Engineer: The target is a DUF4276 family protein from Cyanobacteriota.

Target sequence: MTLAYLVTEDKSDVDILNKLLPERYLTNTQLVVGGGKYSAQSLAGTILAVKSMPVALVIDADTDDESAIQEKSELVHQLLYQASPGIPFKVFTAVPELEAVFCYQQSVLERILNTSINELTWQVARQHPKAFLTKNLGQEPLFIERILSSLDDEMIQLLQQHPLIQELTEFLDSVVCSEVFA

Starting minibinder: MTITEKVKIVEKKFIEFLQELDKKLPKANEKEGEEMIQKILKADEKMIKIFNDLYKENAKNPDKEFGRYLLMKLYKLFILAIALLRKIKNH

Here is the predicted structure of the unmutated complex.
């Protein structure tokens, strides 16, 4: 039974989140590919307006400029707020993109690459995660498939410590698990 | 034709499209309401494609202030479409 929607820009985002979100939240959450940045935002607003169901919207910032990120986040929030006041929603902006979760902890990245990396290489991976992963593991979607197939439970637990995954889990917990008492 | 002129044309046509549906809504049955929703979703798709092309055209000679203008217009049109979707759903 669907109790919440999780809208992303691309299929690869769904694949990543299916792997990283705890299974107890996925049972009642429908993950939906928006088909692009603005299409994802439009779909999220449509779900709120037509289905009146909680929505998590995950979008890429495509920049590390904090003031630009904040301005864009406020506009998206206003869009969704207009769609259905009173229906829970939250916008999650991945900085600079969702694939950055794989470059959050050096030990996990080293296990993904099956090699140690020096400090300079680590800083490059952190600053340009998609470019780094593409160079080392192949073009999207291949690098995503390689990473996801290589993750064991310990690596998943470490990746789940990423603030975006934590915040997304907290939102889903608030809207999926709260229905237990209704 | 300038990007500004193209934006104004899309804005005018999209608003006129929504206004025509809004005029028909009071007499619409449930099936006609669902058809209106589908028409709005398709119009959103077309609008998004047009705005993506305008963003690409603006990127040739980037103007930060004009980029914000395009974004504000897109969000205005999203809000209008969403308002009508809510109205149809509650009809």

Analyst: All the structures and outcomes here are computed predictions, with no experimental check behind them.

Engineer: The first step is L71F/F78Y/R86Y, in binder helix 3. Leu71 touches target Tyr38 and Leu75, and Phe78 touches target Tyr38, Ser42 and Leu79. Arg86 meets target Ala49 and Ala83 and hydrogen-bonds to the backbone of Gln82 and Ala83. How do the edits alter recognition?

Analyst: Predicted recognition worsens greatly. The binder has no reliable placement, so neither the new contacts nor the responsible edit can be identified. The start remains the baseline.

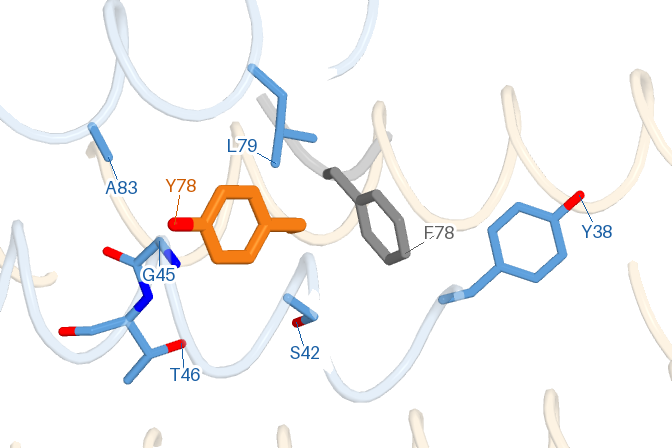
F78Y, with the old side chain in gray, the new one in orange, and target residues including Tyr38, Ser42 and Leu79 in blue. Here and below, any dashes link polar atoms that lie close in one sampled model; the text goes by what most predictions agree on, which may be fewer bonds.

Engineer: Binder Leu74, also in helix 3, rests against target Tyr38. What does L74W do to binding?

Analyst: Decline, predicted to be large. The tryptophan reaches target Tyr38, Gln41 and Leu79, but its neighbours shift: binder Phe78 leaves Tyr38 and gains target Gly45 and Thr46, while binder Leu71 loses target Leu75. The bulky ring probably disrupts the surrounding fit.

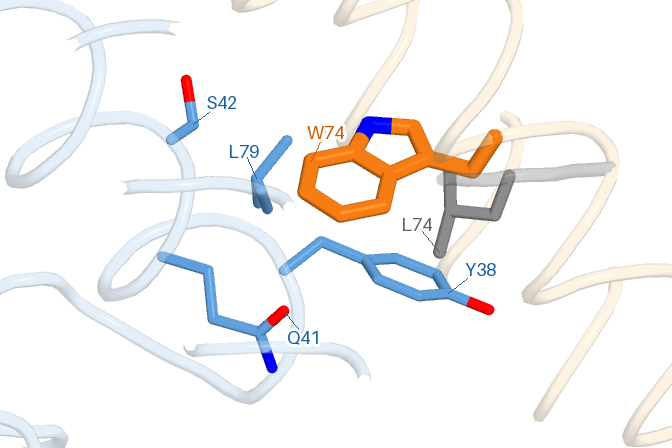
L74W with target Tyr38, Gln41, Ser42 and Leu79.

Engineer: Ile48 meets target Tyr38 from binder helix 2. How would you describe the impact of I48K?

Analyst: Strongly negative, according to the prediction. No dependable bound arrangement emerges. A plausible reason is that lysine puts a charge where a nonpolar side chain covers the aromatic ring.

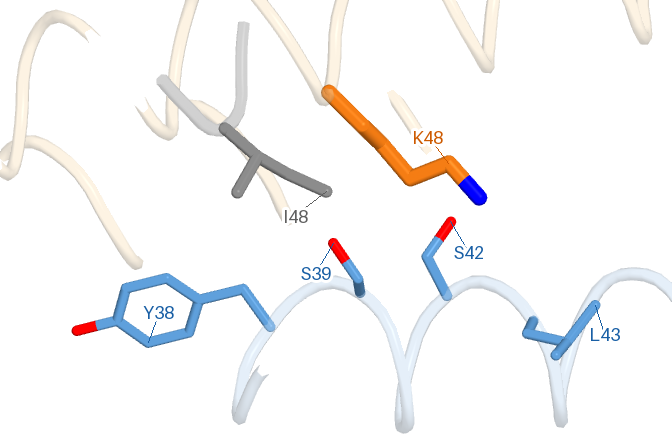
I48K with target Tyr38, Ser39, Ser42 and Leu43.

Engineer: Tyr55, further along binder helix 2, also touches target Tyr38. Compared with the baseline, does Y55F improve binding?

Analyst: Yes, predicted binding improves, and Y55F joins the baseline. Phenylalanine keeps the same contact, so the contacts alone don't explain the gain. Removing the hydroxyl may spare the cost of partly burying a polar group.

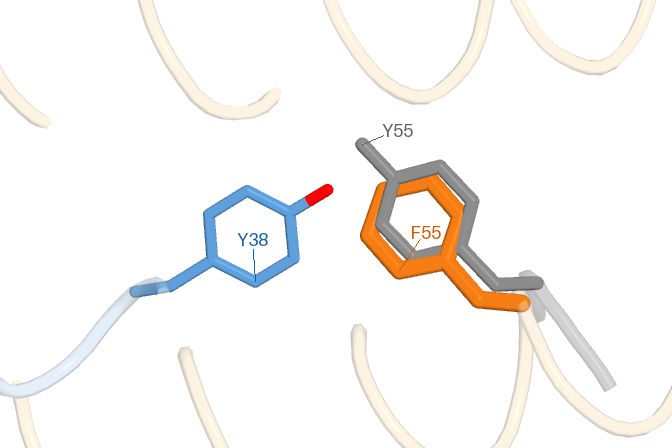
Y55F beside target Tyr38.

Engineer: Back to binder Leu74 and its contact with target Tyr38. Is L74Q tolerated without loss of affinity?

Analyst: No, predicted affinity falls sharply, and the binder's position becomes uncertain. Glutamine is roughly leucine's size but polar. Together with the tryptophan result, this suggests the position needs both nonpolar character and moderate size.

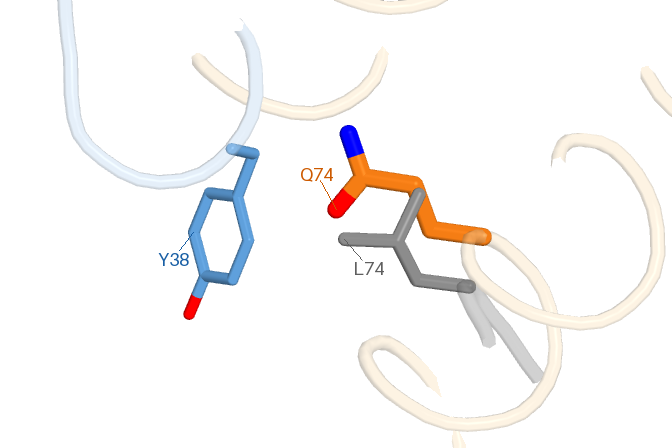
L74Q beside target Tyr38.

Engineer: Binder Phe55 now lies against target Tyr38. Does F55S weaken or strengthen the grip?

Analyst: It weakens the modelled grip considerably, so Phe55 stays. Serine makes no lasting contact with the target. It is probably too short to reach Tyr38, which both aromatic residues at this position do.

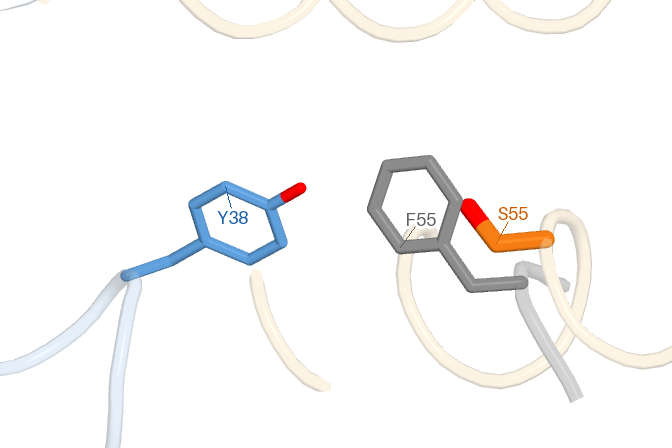
F55S beside target Tyr38.

Engineer: Ile79, in binder helix 3, touches target Gln82. How does I79Y change the way the binder recognises the target?

Analyst: Predicted recognition is essentially unchanged, and the baseline keeps isoleucine. Tyrosine still touches Gln82 and adds a backbone hydrogen bond to it. That bond may only replace one to water, giving little net benefit.

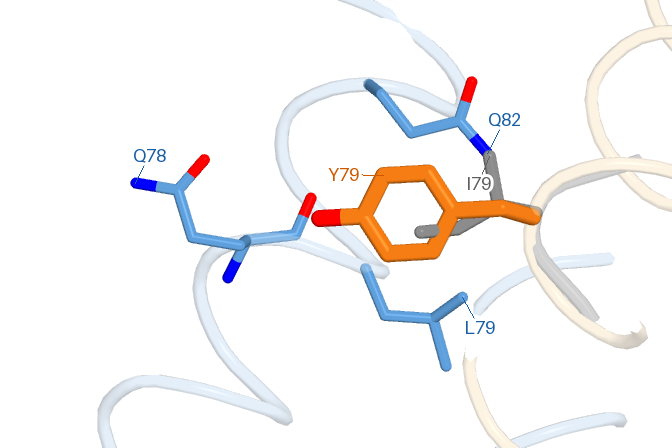
I79Y with target Gln78, Leu79 and Gln82.

Engineer: The next step is R68N/M72L/F78Y, in binder helix 3. Arg68 forms a salt bridge with target Glu71, Met72 touches target Leu75, and Phe78 sits against target Tyr38, Ser42 and Leu79. What is the consequence for binding?

Analyst: Decline, and a steep one in the prediction. Asn68 and Leu72 lose steady contact with the target. Tyr78 keeps Ser42 and Leu79 but trades packing against Tyr38 for a hydrogen bond to its backbone, and binder Ile82 loses target Leu79. Both variants containing F78Y fare badly, though neither isolates it.

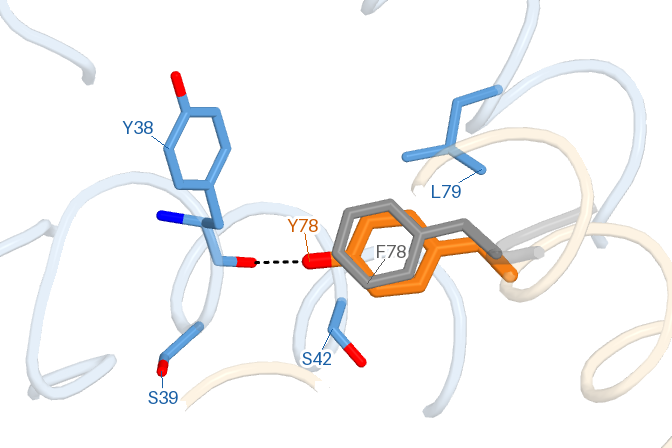
F78Y with target Tyr38, Ser39, Ser42 and Leu79.

Engineer: Lys39, in binder helix 2, has no persistent contact with the target. What impact does K39E have on binding?

Analyst: Negligible, the prediction suggests, so Lys39 stays. Glutamate doesn't engage the target either, and the position is probably too far away for the charge reversal to matter.

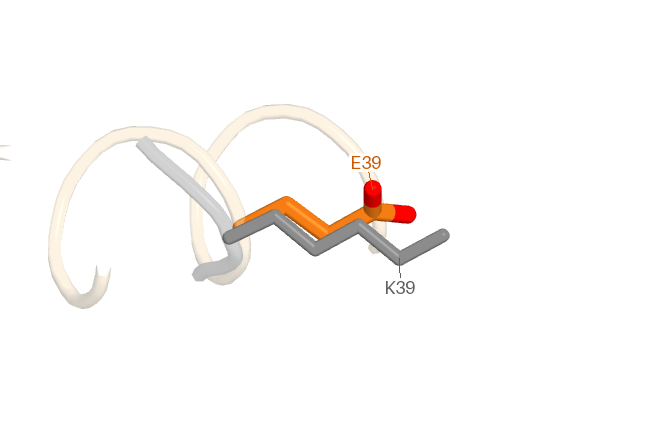
K39E, with no target residue close enough to be drawn.

Engineer: Ile82, in binder helix 3, sits against target Gly45, Leu79 and Ala83. Does I82V bind better than the baseline?

Analyst: No, predicted binding is on a par, and the edit isn't kept. Valine holds those contacts and adds target Gln82. Binder Ile79 gains target Leu79, while binder Arg86 stops packing against target Ala49 and Ala83. These small shifts may cancel out.

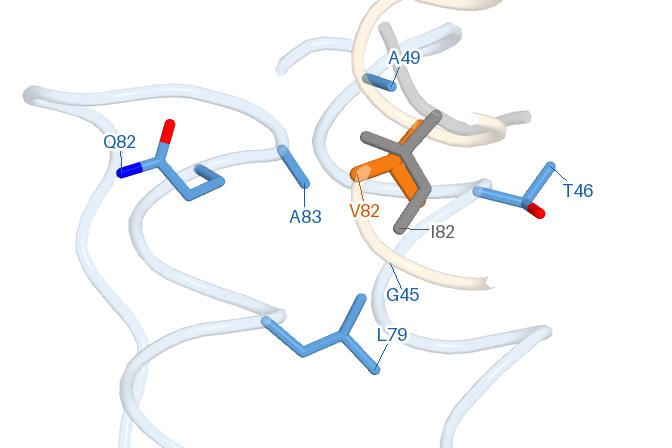
I82V with target residues including Gly45, Leu79, Gln82 and Ala83.

Engineer: Val10 is in binder helix 1 and doesn't engage the target. Is V10F tolerated without losing affinity?

Analyst: Yes, with predicted affinity about the same. Phenylalanine also stays clear of the target, which likely explains the indifference. The baseline keeps valine.

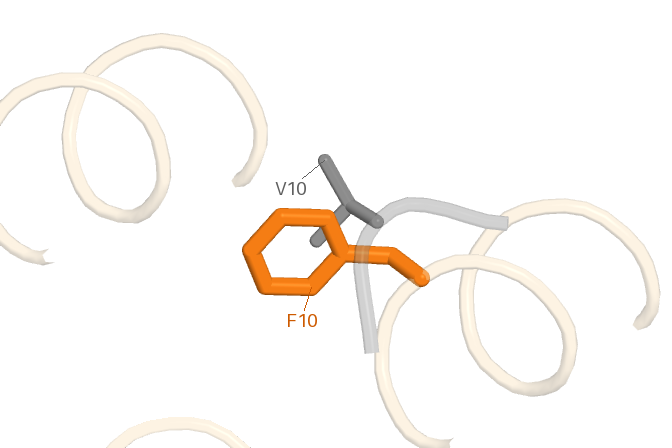
V10F, with no target residue near enough to appear.

Engineer: Now D44A/I48V/F55L, in binder helix 2. Asp44 only grazes target Ser42, while Ile48 and Phe55 both contact target Tyr38. Does this step strengthen or weaken the grip?

Analyst: It weakens the predicted grip greatly. Ala44 still grazes Ser42, Val48 and Leu55 still reach Tyr38, and Val48 adds target Ser39. However, binder Phe78 loses Tyr38. The smaller side chains may enclose that ring less snugly, but no single edit can be blamed.

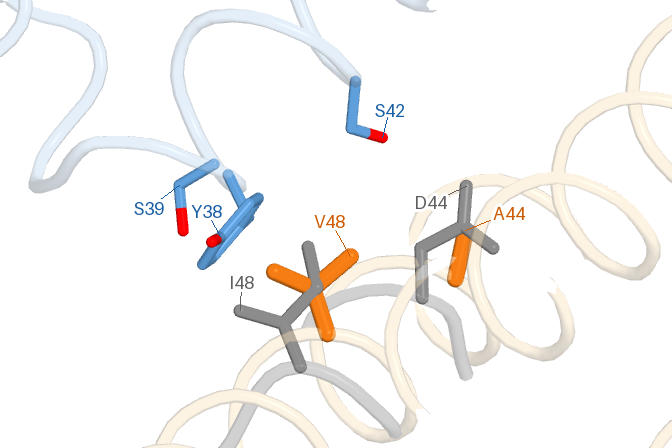
I48V and D44A with target Tyr38, Ser39 and Ser42.

Engineer: Next is F66L/I82W/K89A, in binder helix 3. Phe66 has no stable target contact, Ile82 meets target Gly45, Leu79 and Ala83, and Lys89 touches target Val50. How does recognition change?

Analyst: Predicted recognition improves, and all three edits enter the baseline. Trp82 keeps isoleucine's contacts, adds target Ser42 and Leu80, and hydrogen-bonds to the Ser42 backbone. Leu66 stays off the target, and Ala89 still touches Val50. Binder Ile79 and Arg86 shift as they do with I82V.

Target Gly45 has no side chain, which may leave room that tryptophan fills and that isoleucine and valine cannot. That makes I82W a plausible contributor, but it isn't tested alone.

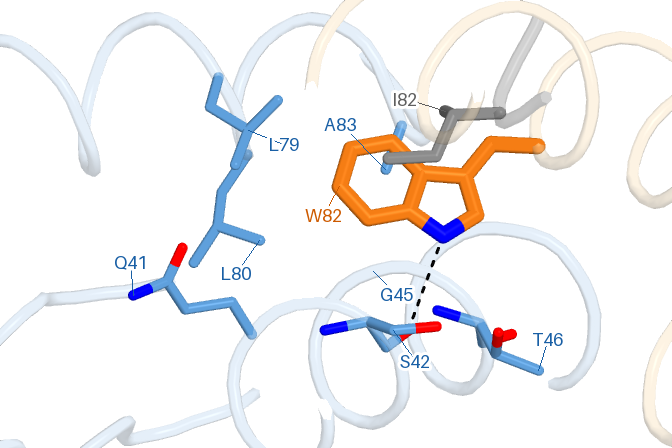
I82W with target residues including Ser42, Gly45, Leu79, Leu80 and Ala83.

Engineer: Binder Phe78 still contacts target Tyr38, Ser42 and Leu79. What is the effect of F78W on binding?

Analyst: None, or nearly so in the prediction, and Phe78 stays. Tryptophan keeps those contacts and adds target Gln41, while binder Trp82 and Arg86 gain target Ala49. In exchange, binder Tyr75 stops packing against Gln41 and Trp82 loses its hydrogen bond. The gains and losses seem to balance.

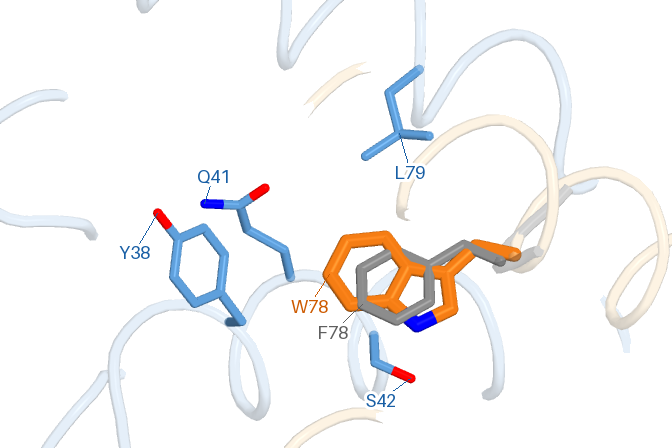
F78W with target Tyr38, Gln41, Ser42 and Leu79.

Engineer: In this baseline, Leu71 of binder helix 3 touches target Tyr38. How would you describe the impact of L71K?

Analyst: Most likely negligible for predicted binding, so leucine is retained. Lysine touches target Tyr38 and Leu75, and binder Tyr75 gains contact with Tyr38. The lysine's hydrocarbon stem may stand in for leucine while its charged tip stays in water.

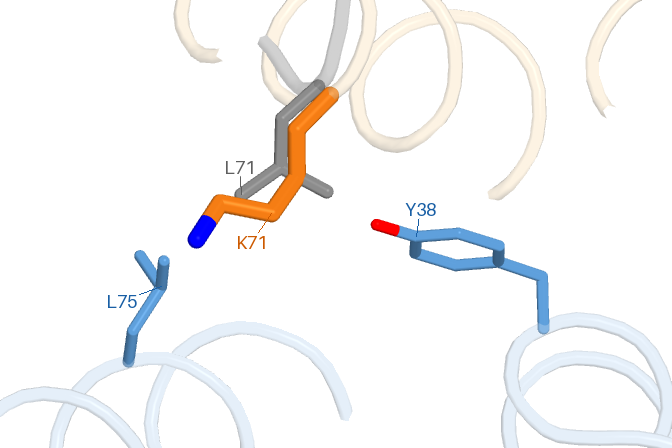
L71K with target Tyr38 and Leu75.

Engineer: Which design is best overall?

Analyst: The one carrying Y55F/F66L/I82W/K89A. It is predicted to bind far better than the start, and its interface is modelled with confidence.

Its sequence: MTITEKVKIVEKKFIEFLQELDKKLPKANEKEGEEMIQKILKADEKMIKIFNDLFKENAKNPDKELGRYLLMKLYKLFILAWALLRKIANH

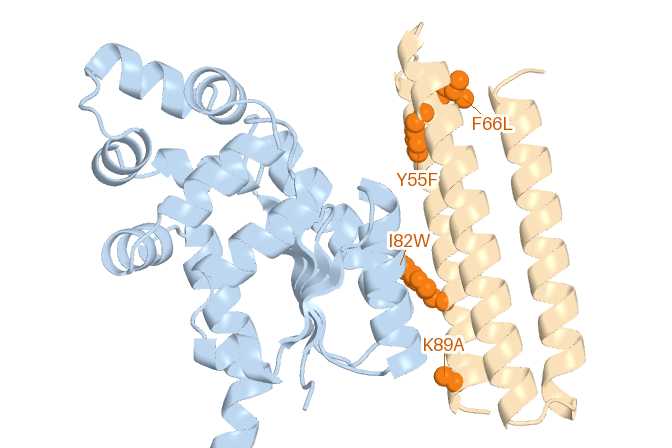
The whole final complex, with the target in pale blue, the binder in pale orange, and side chains that differ from the start as orange spheres.

Engineer: What does this target want from a binder?

Analyst: The predictions favor a snug, largely nonpolar surround for target Tyr38, made of binder Phe55, Leu71, Leu74 and Phe78. Position 55 does best with phenylalanine and 74 with leucine, while 78 accepts phenylalanine or tryptophan and 71 tolerates lysine. Nearby, binder Ile48 is best kept.

Along helix 3, they favor binder Tyr75 hydrogen-bonding to target Gln41, Met72 against target Leu75, and Arg86 bonding to the backbone of target Gln82 and Ala83, though none of these is tested alone. The best design also has Trp82 over target Gly45, with binder Leu85 and Ala89 against target Val50. Binder position 79 takes isoleucine or tyrosine, and the edits at 10 and 39 make little difference.

They disfavor lysine at binder position 48, serine at 55, and glutamine or tryptophan at 74, along with shrinking several helix 2 side chains together and both combinations containing F78Y. Added contacts alone do not ensure better predicted binding, particularly when the packing around target Tyr38 suffers.